# Minibinder design review: orotate/hypoxanthine phosphoribosyltransferase

The target is the orotate/hypoxanthine phosphoribosyltransferase from Kehishuvirus.

Target sequence: MTLNEKIGVILKQHKEGEEFFNALDFMIKGDRSILEDFLSFFMNDAGKKLNLGDTGLIVSGGFGNAIMTMYGDRLTETFKEVIVTNGGIRLGNEALIFKDKLLCRNWIFIDDSYYLGRTRAGISVALRKIRPDASIFETYVIYDGSMGRADKVKSMYRYNR

Starting binder: MKIKITHEKLKKKLEEKGYDVEILDENEPPELELDEDEGEITITVLEEDGVLHVVVEQGDELYVFPFELKN

Modelled complex:
């Protein structure tokens, strides 16, 4: 069953809203083949555009912890720098990049989903605070809920309704 | 000195600067009360994808207020 077919099943069971996003999150975290497909997706696409050995990878907290637990060795061998942010950046929790300097100008941000762009915006500001010429070159997510308005966001699934 | 930062106050300041915006999420962040004596407060405006993000920072804390840009 493809990712689109799996998402289609969840959409038939739930309206888009909290229950839909909870079911999507549970499916993604419980299905290692989805995560492996996601790694292939973003690394193949980014590798066409950037030298990954000169590129930073930054991942959102909880999703980042899962990714690094399963694939950390592969990612740290591929990217020049890998940062996992502290979760809860938008809620006044410590949004910490615990570094005095960054080695990379170009960054890839990955996350499980994208909606209003809060996490990306916060990460952009946090990176530039350390290194003013740092930027997020591209964002990769499994599920894009921005309803087609996002630029420089690539997804395995995009909600078009 | 303590200052209060709310979605409505930020909307007003954006409108004074010529932006036509609406609040996208009135529940998050909640109303902030920040103490100027605890460090410099930095406010950055970042527009991406029709969303205008007001990023408020103090020390190790960062809050993002999203607004729909109505243009």
């Amino acid at each position: 069953m493809t990712l689109n077919e799996k998402i289609g099943v969840i959409l038939k069971q739930h309206k888009e809203g909290e229950e839909f996003f909870n079911a999507l999150d549970f499916m993604i975290k419980g299905d290692r083949s989805i995560l492996e497909d996601f790694l292939s997706f973003f690394m193949n696409d980014a590798g066409k555009k950037l030298n990954l050995g000169d590129t930073g990878l930054i991942v959102s907290g909880g999703f980042g912890n899962a990714i690094m637990t399963m694939y950390g060795d592969r990612l740290t061998e591929t990217f020049k720098e890998v940062i996992v942010t502290n979760g809860g950046i938008r809620l006044g929790n410590e949004a910490l990049i615990f570094k005095d300097k960054l080695l990379c100008r170009n960054w890839i941000f990955i996350d499980d989903s994208y909606y209003l762009g809060r996490t990306r915006a916060g990460i952009s500001v946090a990176l530039r605070k350390i290194r003013p010429d740092a930027s997020i070159f591209e964002t990769y997510v499994i599920y894009d809920g921005s309803m087609g308005r996002a630029d420089k966001v690539k997804s395995m699934y995009r909600y078009n309704r | 000195m303590k200052i209060k930062i709310t979605h409505e106050k930020l909307k007003k300041k954006l409108e004074e600067k010529g932006y036509d915006v609406e609040i996208l999420d009135e529940n998050e962040p909640p109303e902030l009360e920040l103490d100027e004596d605890e460090g410099e407060i930095t406010i950055t405006v970042l527009e991406e994808d029709g969303v205008l993000h007001v990023v408020v920072e103090q020390g190790d804390e960062l809050y993002v207020f999203p607004f729909e840009l109505k243009n």

Every structure and every change in binding described here is a prediction, and none has been measured.

## The binder's sheet and the target's R118–K129 helix

Step 1 introduces E48F/L62D into the starting binder, our initial template, and computed binding goes down sharply. Binder E48, on strand 4, forms a salt bridge with the target's R120, while L62, on strand 6, lies against the target's G122. The variant cannot be placed reliably on the target. Putting a carboxylate where leucine covers a glycine may be costly, but the two mutations are not separated.

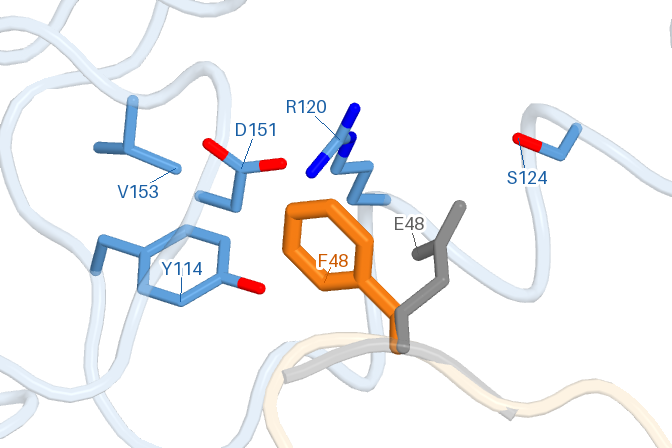
E48F overlaid on the template's pose near target Y114, R120 and D151, with the old side chain gray, the new one orange and target residues blue. Here and below, any dashes link polar atoms that lie close in one sampled model; the text counts only contacts that most of the models share.

In step 2, E28I/P29G/H53K brings a large predicted loss. On strand 5, binder H53 hydrogen-bonds to the backbone of target L116 and rests against G117 and A121. Loop residue E28 bonds through its backbone to target R118, and P29 has no lasting contact. The variant's binding mode is uncertain; a flexible, charged lysine may be a poor substitute for a ring held close to the target's backbone.

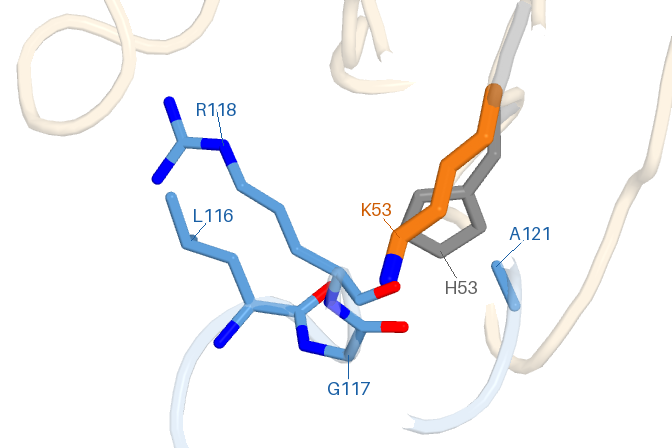
H53K laid onto the template's pose beside target L116, G117, R118 and A121.

Step 3, E38D/H53K/E61K, is also predicted to diminish binding greatly. Neither binder E38, in a loop, nor E61, on strand 6, touches the target consistently, and again no dependable complex emerges. H53K is shared with the previous step, which casts suspicion on a positive charge so near target R118 without proving the case.

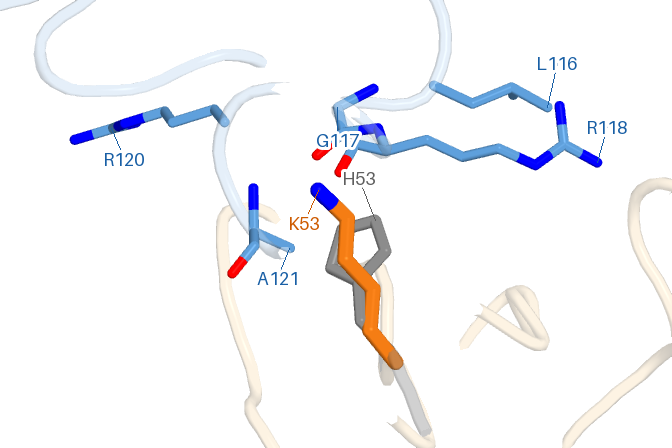
H53K superimposed on the template's pose, with target L116, R118, R120 and A121.

With P29A/L46A/H53F in step 4, computed binding goes down. Binder L46, on strand 4, normally covers target A121, and alanine has less reach. Phenylalanine keeps a ring at 53 but cannot make histidine's hydrogen bond. Either could matter, though the modelled placement is too doubtful to tell.

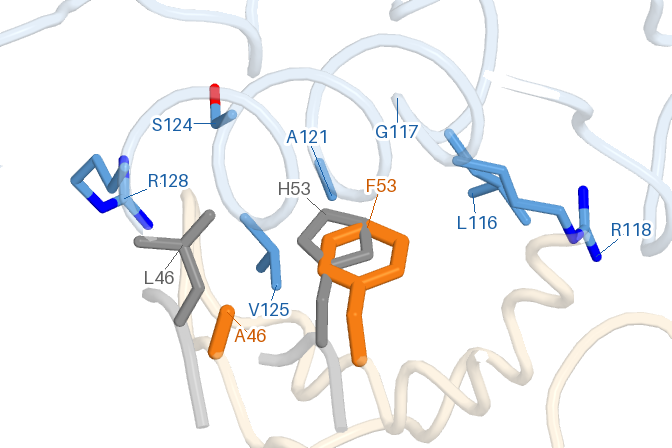
H53F and L46A near target L116, G117, A121 and V125.

Step 5 tries E61H/P66R, for a large predicted loss. Binder P66, on strand 6, nestles against target L116 and R118. The variant finds no convincing position on the target, plausibly because arginine brings both bulk and a like charge next to R118.

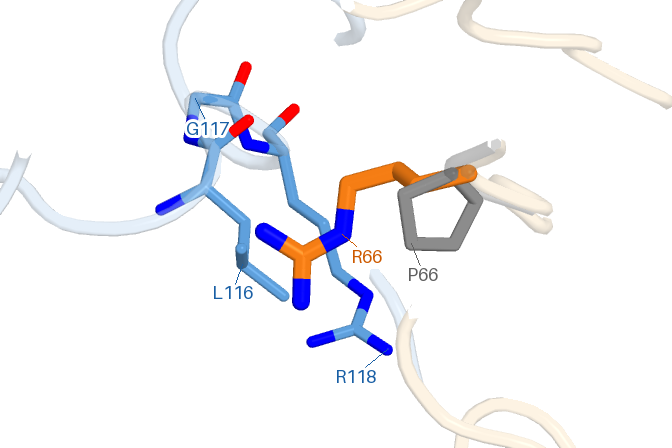
P66R laid onto the template's pose next to target L116, G117 and R118.

## The ends of the helix and the R149 loop

E48T/E57D, in step 6, is predicted to boost binding. Binder T48 only grazes target Y114 and R120, and the salt bridges to R120 from both E48 and D49 disappear. On strand 5, the shorter D57 keeps the salt bridge to target K129 and now also lies against that lysine, while binder V55 gains contact with target A121. A closer fit along the helix may outweigh the lost charge pairs. Both mutations enter the template.

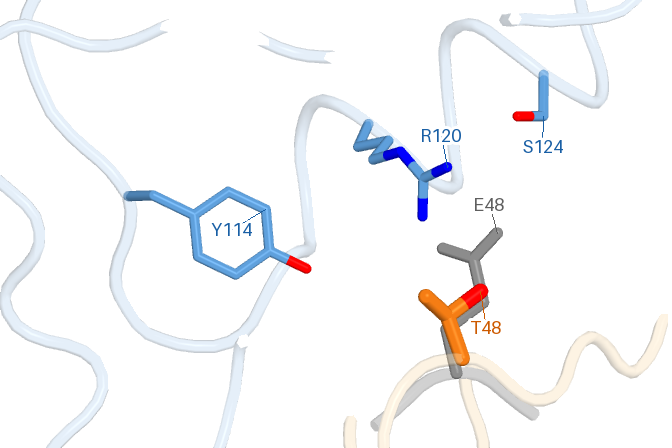
E48T beside target Y114, R120 and S124.

Step 7 makes L46R/H53K, and computed binding falls steeply. In the template, both binder residues touch target A121, and H53 bonds to the backbone of L116 and G117. The variant has no well-defined docking. Two long cations probably suit neither this small nonpolar patch nor the arginines around it.

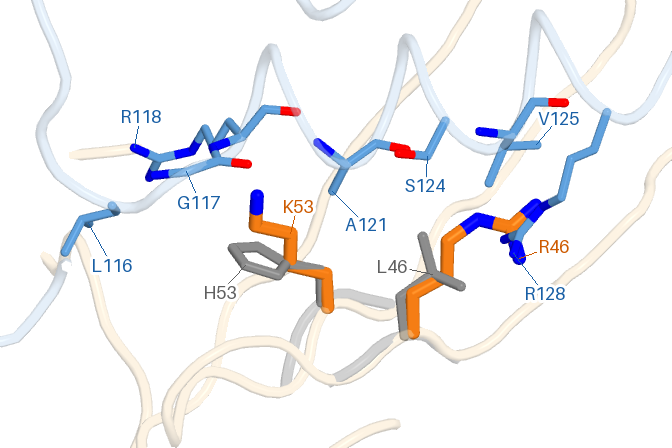
H53K and L46R overlaid on the template's pose, with target L116, R118, A121, V125 and R128.

Step 8, L24A/D49M/V51I, yields a predicted gain. In the binder's loops, A24 still touches target L116, and M49 extends the aspartate's contact with target R149 and A150 to D151. On strand 5, I51 settles against R149, which valine only brushed. Binder E28 loses its backbone hydrogen bond to target R118. More nonpolar coverage of the R149 loop, with one less acid near D151, is a reasonable explanation, though no mutation is isolated. All three are carried forward.

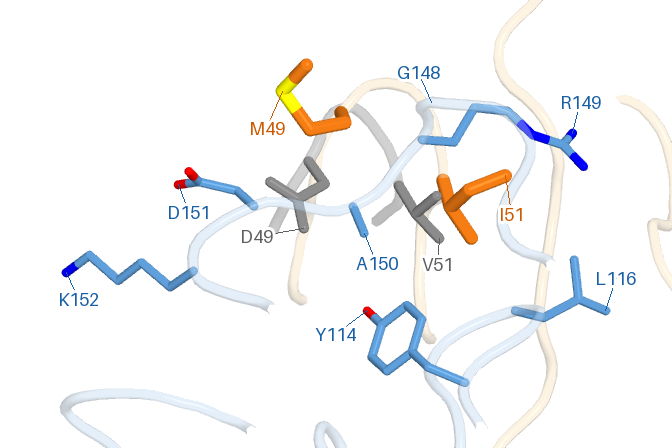
D49M and V51I with target L116, R149, A150 and D151.

For L46F/M49D/D57E in step 9, the result is a large predicted loss. Binder F46 spreads from target A121 to S124 and R128. D49 forms a salt bridge with target R120 and hydrogen bonds to Y114 and the D151 backbone. However, binder E57 keeps only the salt bridge to target K129, and I51 comes away from R149. The added polar bonds apparently do not make up for the altered fit.

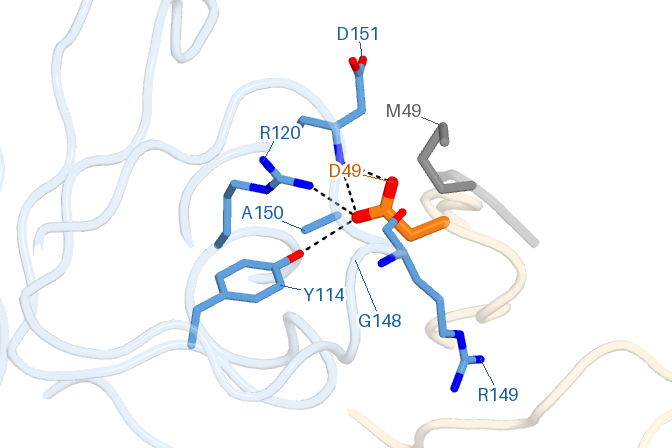
M49D among target Y114, R120, R149, A150 and D151.

## Strand 6 and the surrounding loops

Step 10, D60K/E61R, is predicted to diminish binding severely. Binder D60, in the turn before strand 6, skims target L96 and F98, and E61 skims N93 and L96. The variant cannot be positioned with any certainty. Such light contacts do not explain the result, although reversing two charges could weaken attraction to the arginine-rich target face.

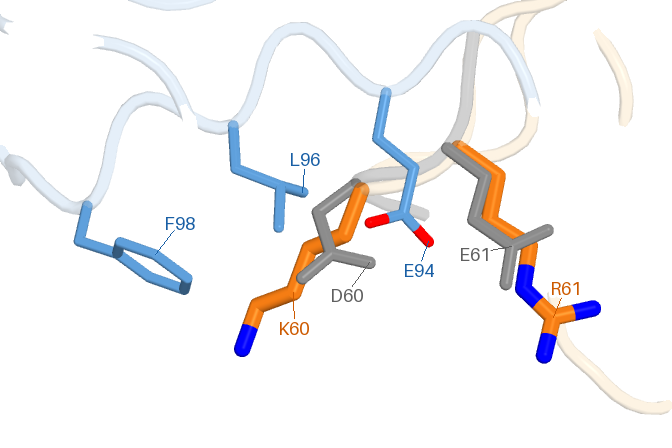
D60K and E61R laid onto the template's pose near target E94, L96 and F98.

Computed binding drops heavily with E28L/V64T in step 11. In this template, binder E28 forms a salt bridge with target R118, and V64, on strand 6, sits against I89 and R118. Leucine removes the charge and threonine puts a hydroxyl into a nonpolar contact. Either may account for the lack of a trustworthy complex.

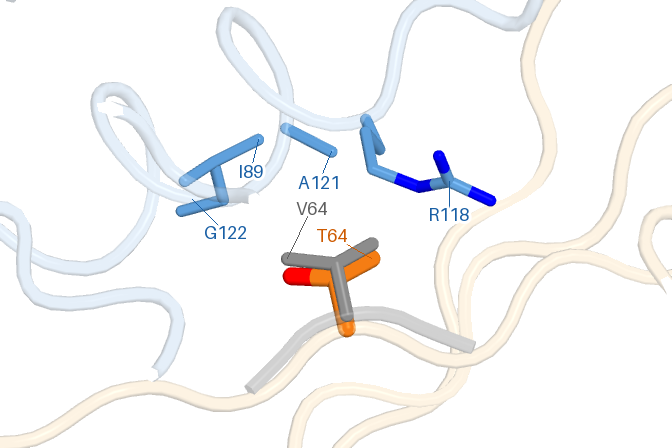
V64T superimposed on the template's pose, with target I89, R118, A121 and G122.

Step 12 applies M49D/D57E and gives a predicted loss. Binder D49 stays on the target's R149–D151 loop and bonds to the D151 backbone, but I51 again leaves R149, and E57 retains only its salt bridge to target K129. This supports keeping M49 and D57 as a pair. Step 9 differs only by L46F and fares worse, suggesting that phenylalanine is too bulky at 46.

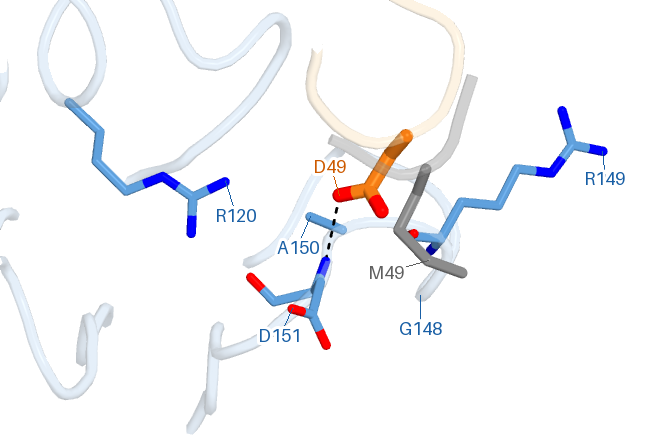
M49D with target R120, R149, A150 and D151.

In step 13, P66A alone makes computed binding go up. Binder A66 touches target L116 and R118 just as proline does, and the backbone of binder L62 gains a hydrogen bond to target N93. Proline lacks an amide hydrogen and constrains a strand, so alanine may let strand 6 settle more favorably. The template now includes A66.

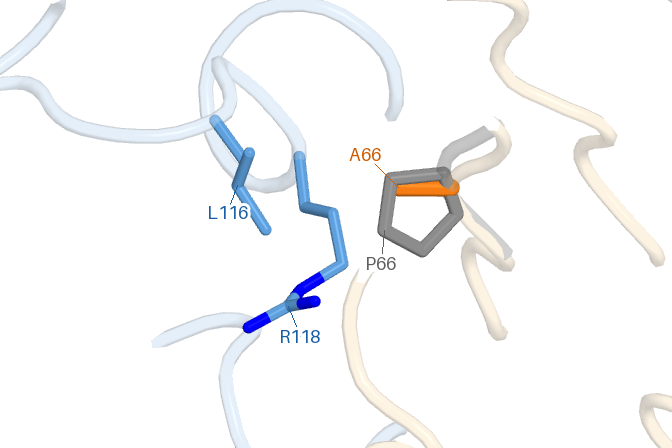
P66A against target L116 and R118.

A large predicted loss follows M49D/H53V/D60N in step 14. The template's M49 covers the target's R149 loop, H53 bonds to the backbone of target L116, and D60 rests on target F98. The variant's location is unresolved. Valine cannot supply histidine's hydrogen bond, which is a likely contributor, but all three mutations alter interface residues.

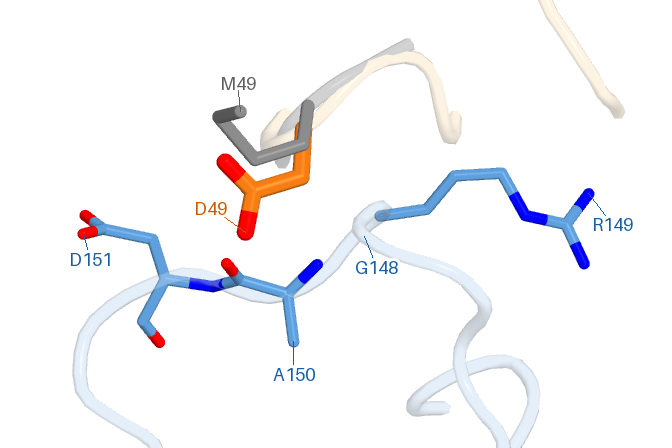
M49D overlaid on the template's pose beside target G148, R149, A150 and D151.

Step 15, E61T/A66D, is predicted to diminish binding. Binder T61 brushes target L96 but no longer N93. D66 still meets target L116 and R118, yet forms no salt bridge with the arginine, and binder A24 loses touch with L116. An unpaired carboxylate against leucine may be the cost.

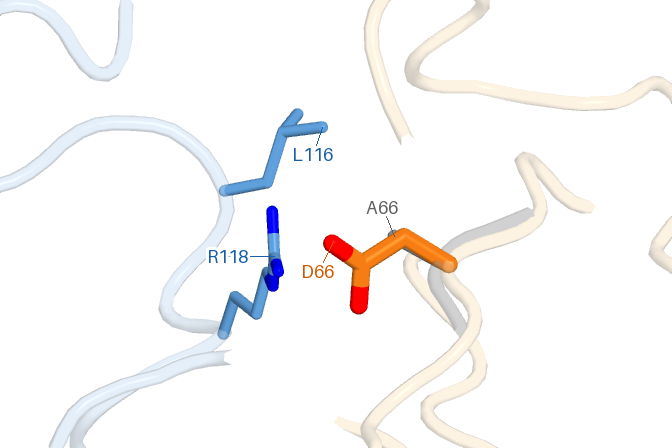
A66D beside target L116 and R118.

With E28P/E61D/A66R in step 16, computed binding goes far down. Binder E28 here lies against target L91, E61 is marginal, and A66 fits against target L116 and R118. No credible placement is found for the variant. As in step 5, arginine at 66 may crowd and repel R118, though proline could also distort the binder loop at 28.

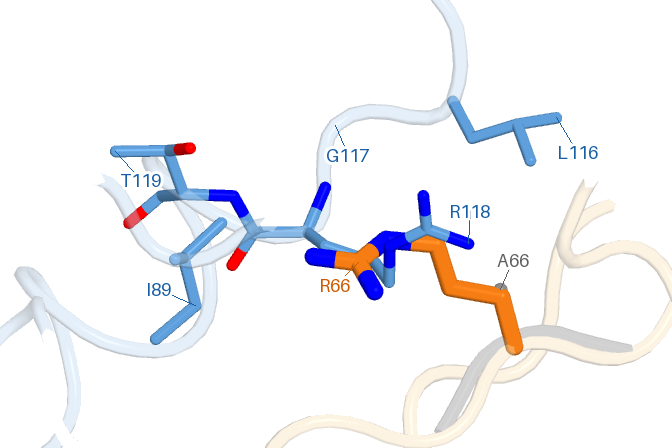
A66R laid onto the template's pose near target I89, L116, R118 and T119.

## The sheet between the target's N93 and R149 loops

Step 17 combines T48E/M49N/H53V, for a large predicted loss. Binder E48 regains its salt bridge with target R120 and bonds to the D151 backbone, but sits near that residue's negative charge. N49 bonds to the backbone of target R149 while giving up A150 and D151. V53 loses the hydrogen bond to target L116 and hardly reaches the surface.

The effects spread across the binder: A24 leaves target L116, D25 loses its salt bridge to R118, and L62 loses its backbone pairing with N93. New contacts from binder I51, G59 and L62, to target L116, K129 and V125 respectively, do not compensate. This pattern suggests that the sheet has shifted.

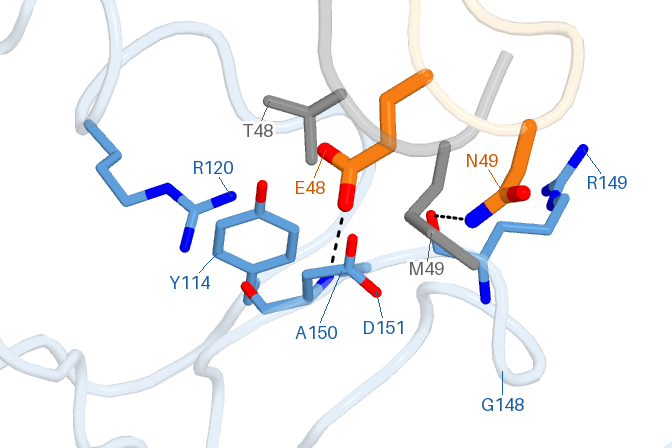
M49N and T48E with target R120, R149, A150 and D151.

The single mutation V64I, in step 18, is predicted to diminish binding markedly. Isoleucine extends the contact from target R118 to I89 and G122, and the backbone of binder G59 bonds to target K129. But binder L62 loses its backbone pairing with target N93, and A66 lifts off L116. One extra carbon seems enough to wedge strand 6 out of position.

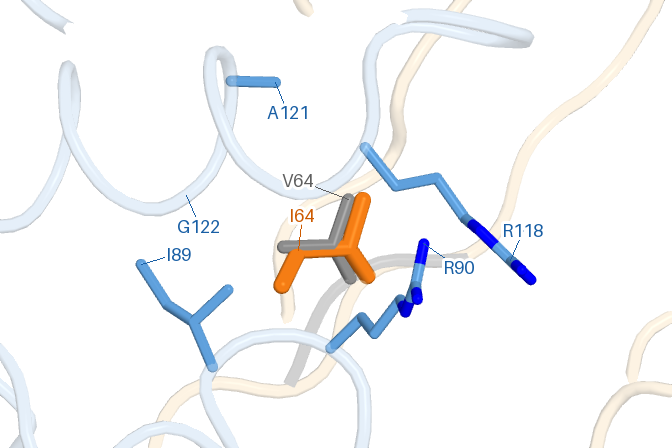
V64I among target I89, R118, A121 and G122.

Step 19, I51A/D60Y/E68F, leaves computed binding essentially unchanged. Binder A51 scarcely reaches target R149, Y60 keeps the contact with F98, and F68, on strand 6, trades a salt bridge with R149 for nonpolar contact with L116 and R149. Binder T48 gains hydrogen bonds to target R120 and D151, while M49 leaves R149 and L62 loses its bonds to N93. These changes may cancel out, and the template stays as it is.

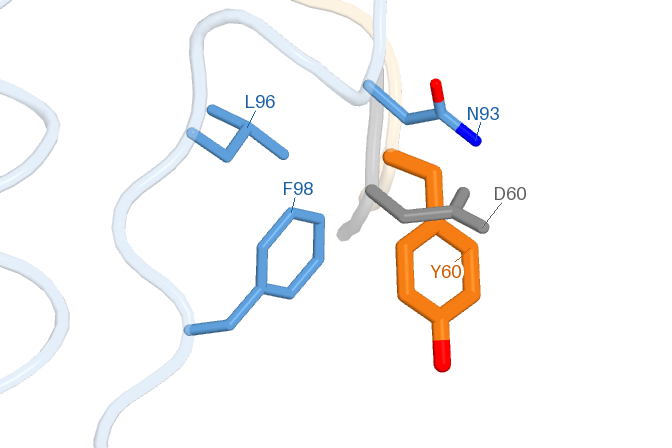
D60Y near target N93, L96 and F98.

## What the target wants from a binder

The best design is the template from step 13, carrying L24A/E48T/D49M/V51I/E57D/P66A. It shows a large predicted gain over the start, and its interface is modelled with confidence.

Final binder: MKIKITHEKLKKKLEEKGYDVEIADENEPPELELDEDEGEITITVLETMGILHVVVDQGDELYVFAFELKN

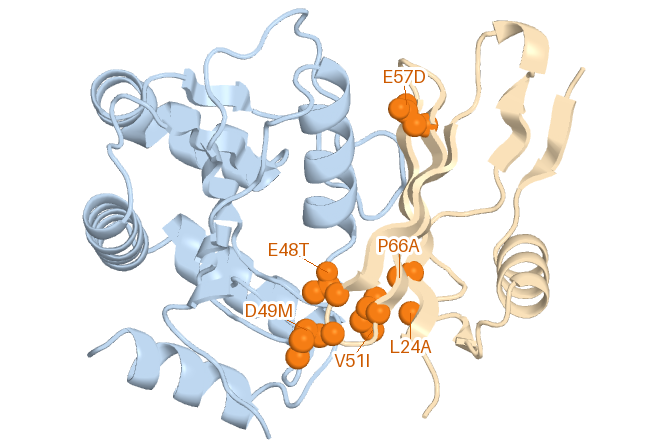
The final complex, with the target pale blue, the binder pale orange and side chains that differ from the start as orange spheres.

The predictions favor a sheet lying close against the target helix, with binder T44, L46, V55 and L62 covering target A121, G122 and V125. Keep H53 for its hydrogen bond to the L116 backbone: every variant replacing it loses computed binding, although none changes it alone. The clearest evidence concerns strand 6, where single mutations favor valine over isoleucine at 64 and alanine over proline at 66. Small nonpolar side chains there appear to let binder L62 bond to target N93.

Around this core, the models favor nonpolar M49 and I51 on the target's R149 loop, a small neutral T48, and the short acid D57 at target K129. Binder D25 and E68 pair with target R118 and R149, although an aromatic at 68 is tolerated alongside I51A/D60Y.

The predictions argue against extra bulk at binder positions 46 and 64 and, less directly, against charge at 66 or new lysines and arginines on this face. Salt bridges to target R120 appear dispensable, and added contacts are no guarantee of a predicted gain when they disturb the sheet's fit.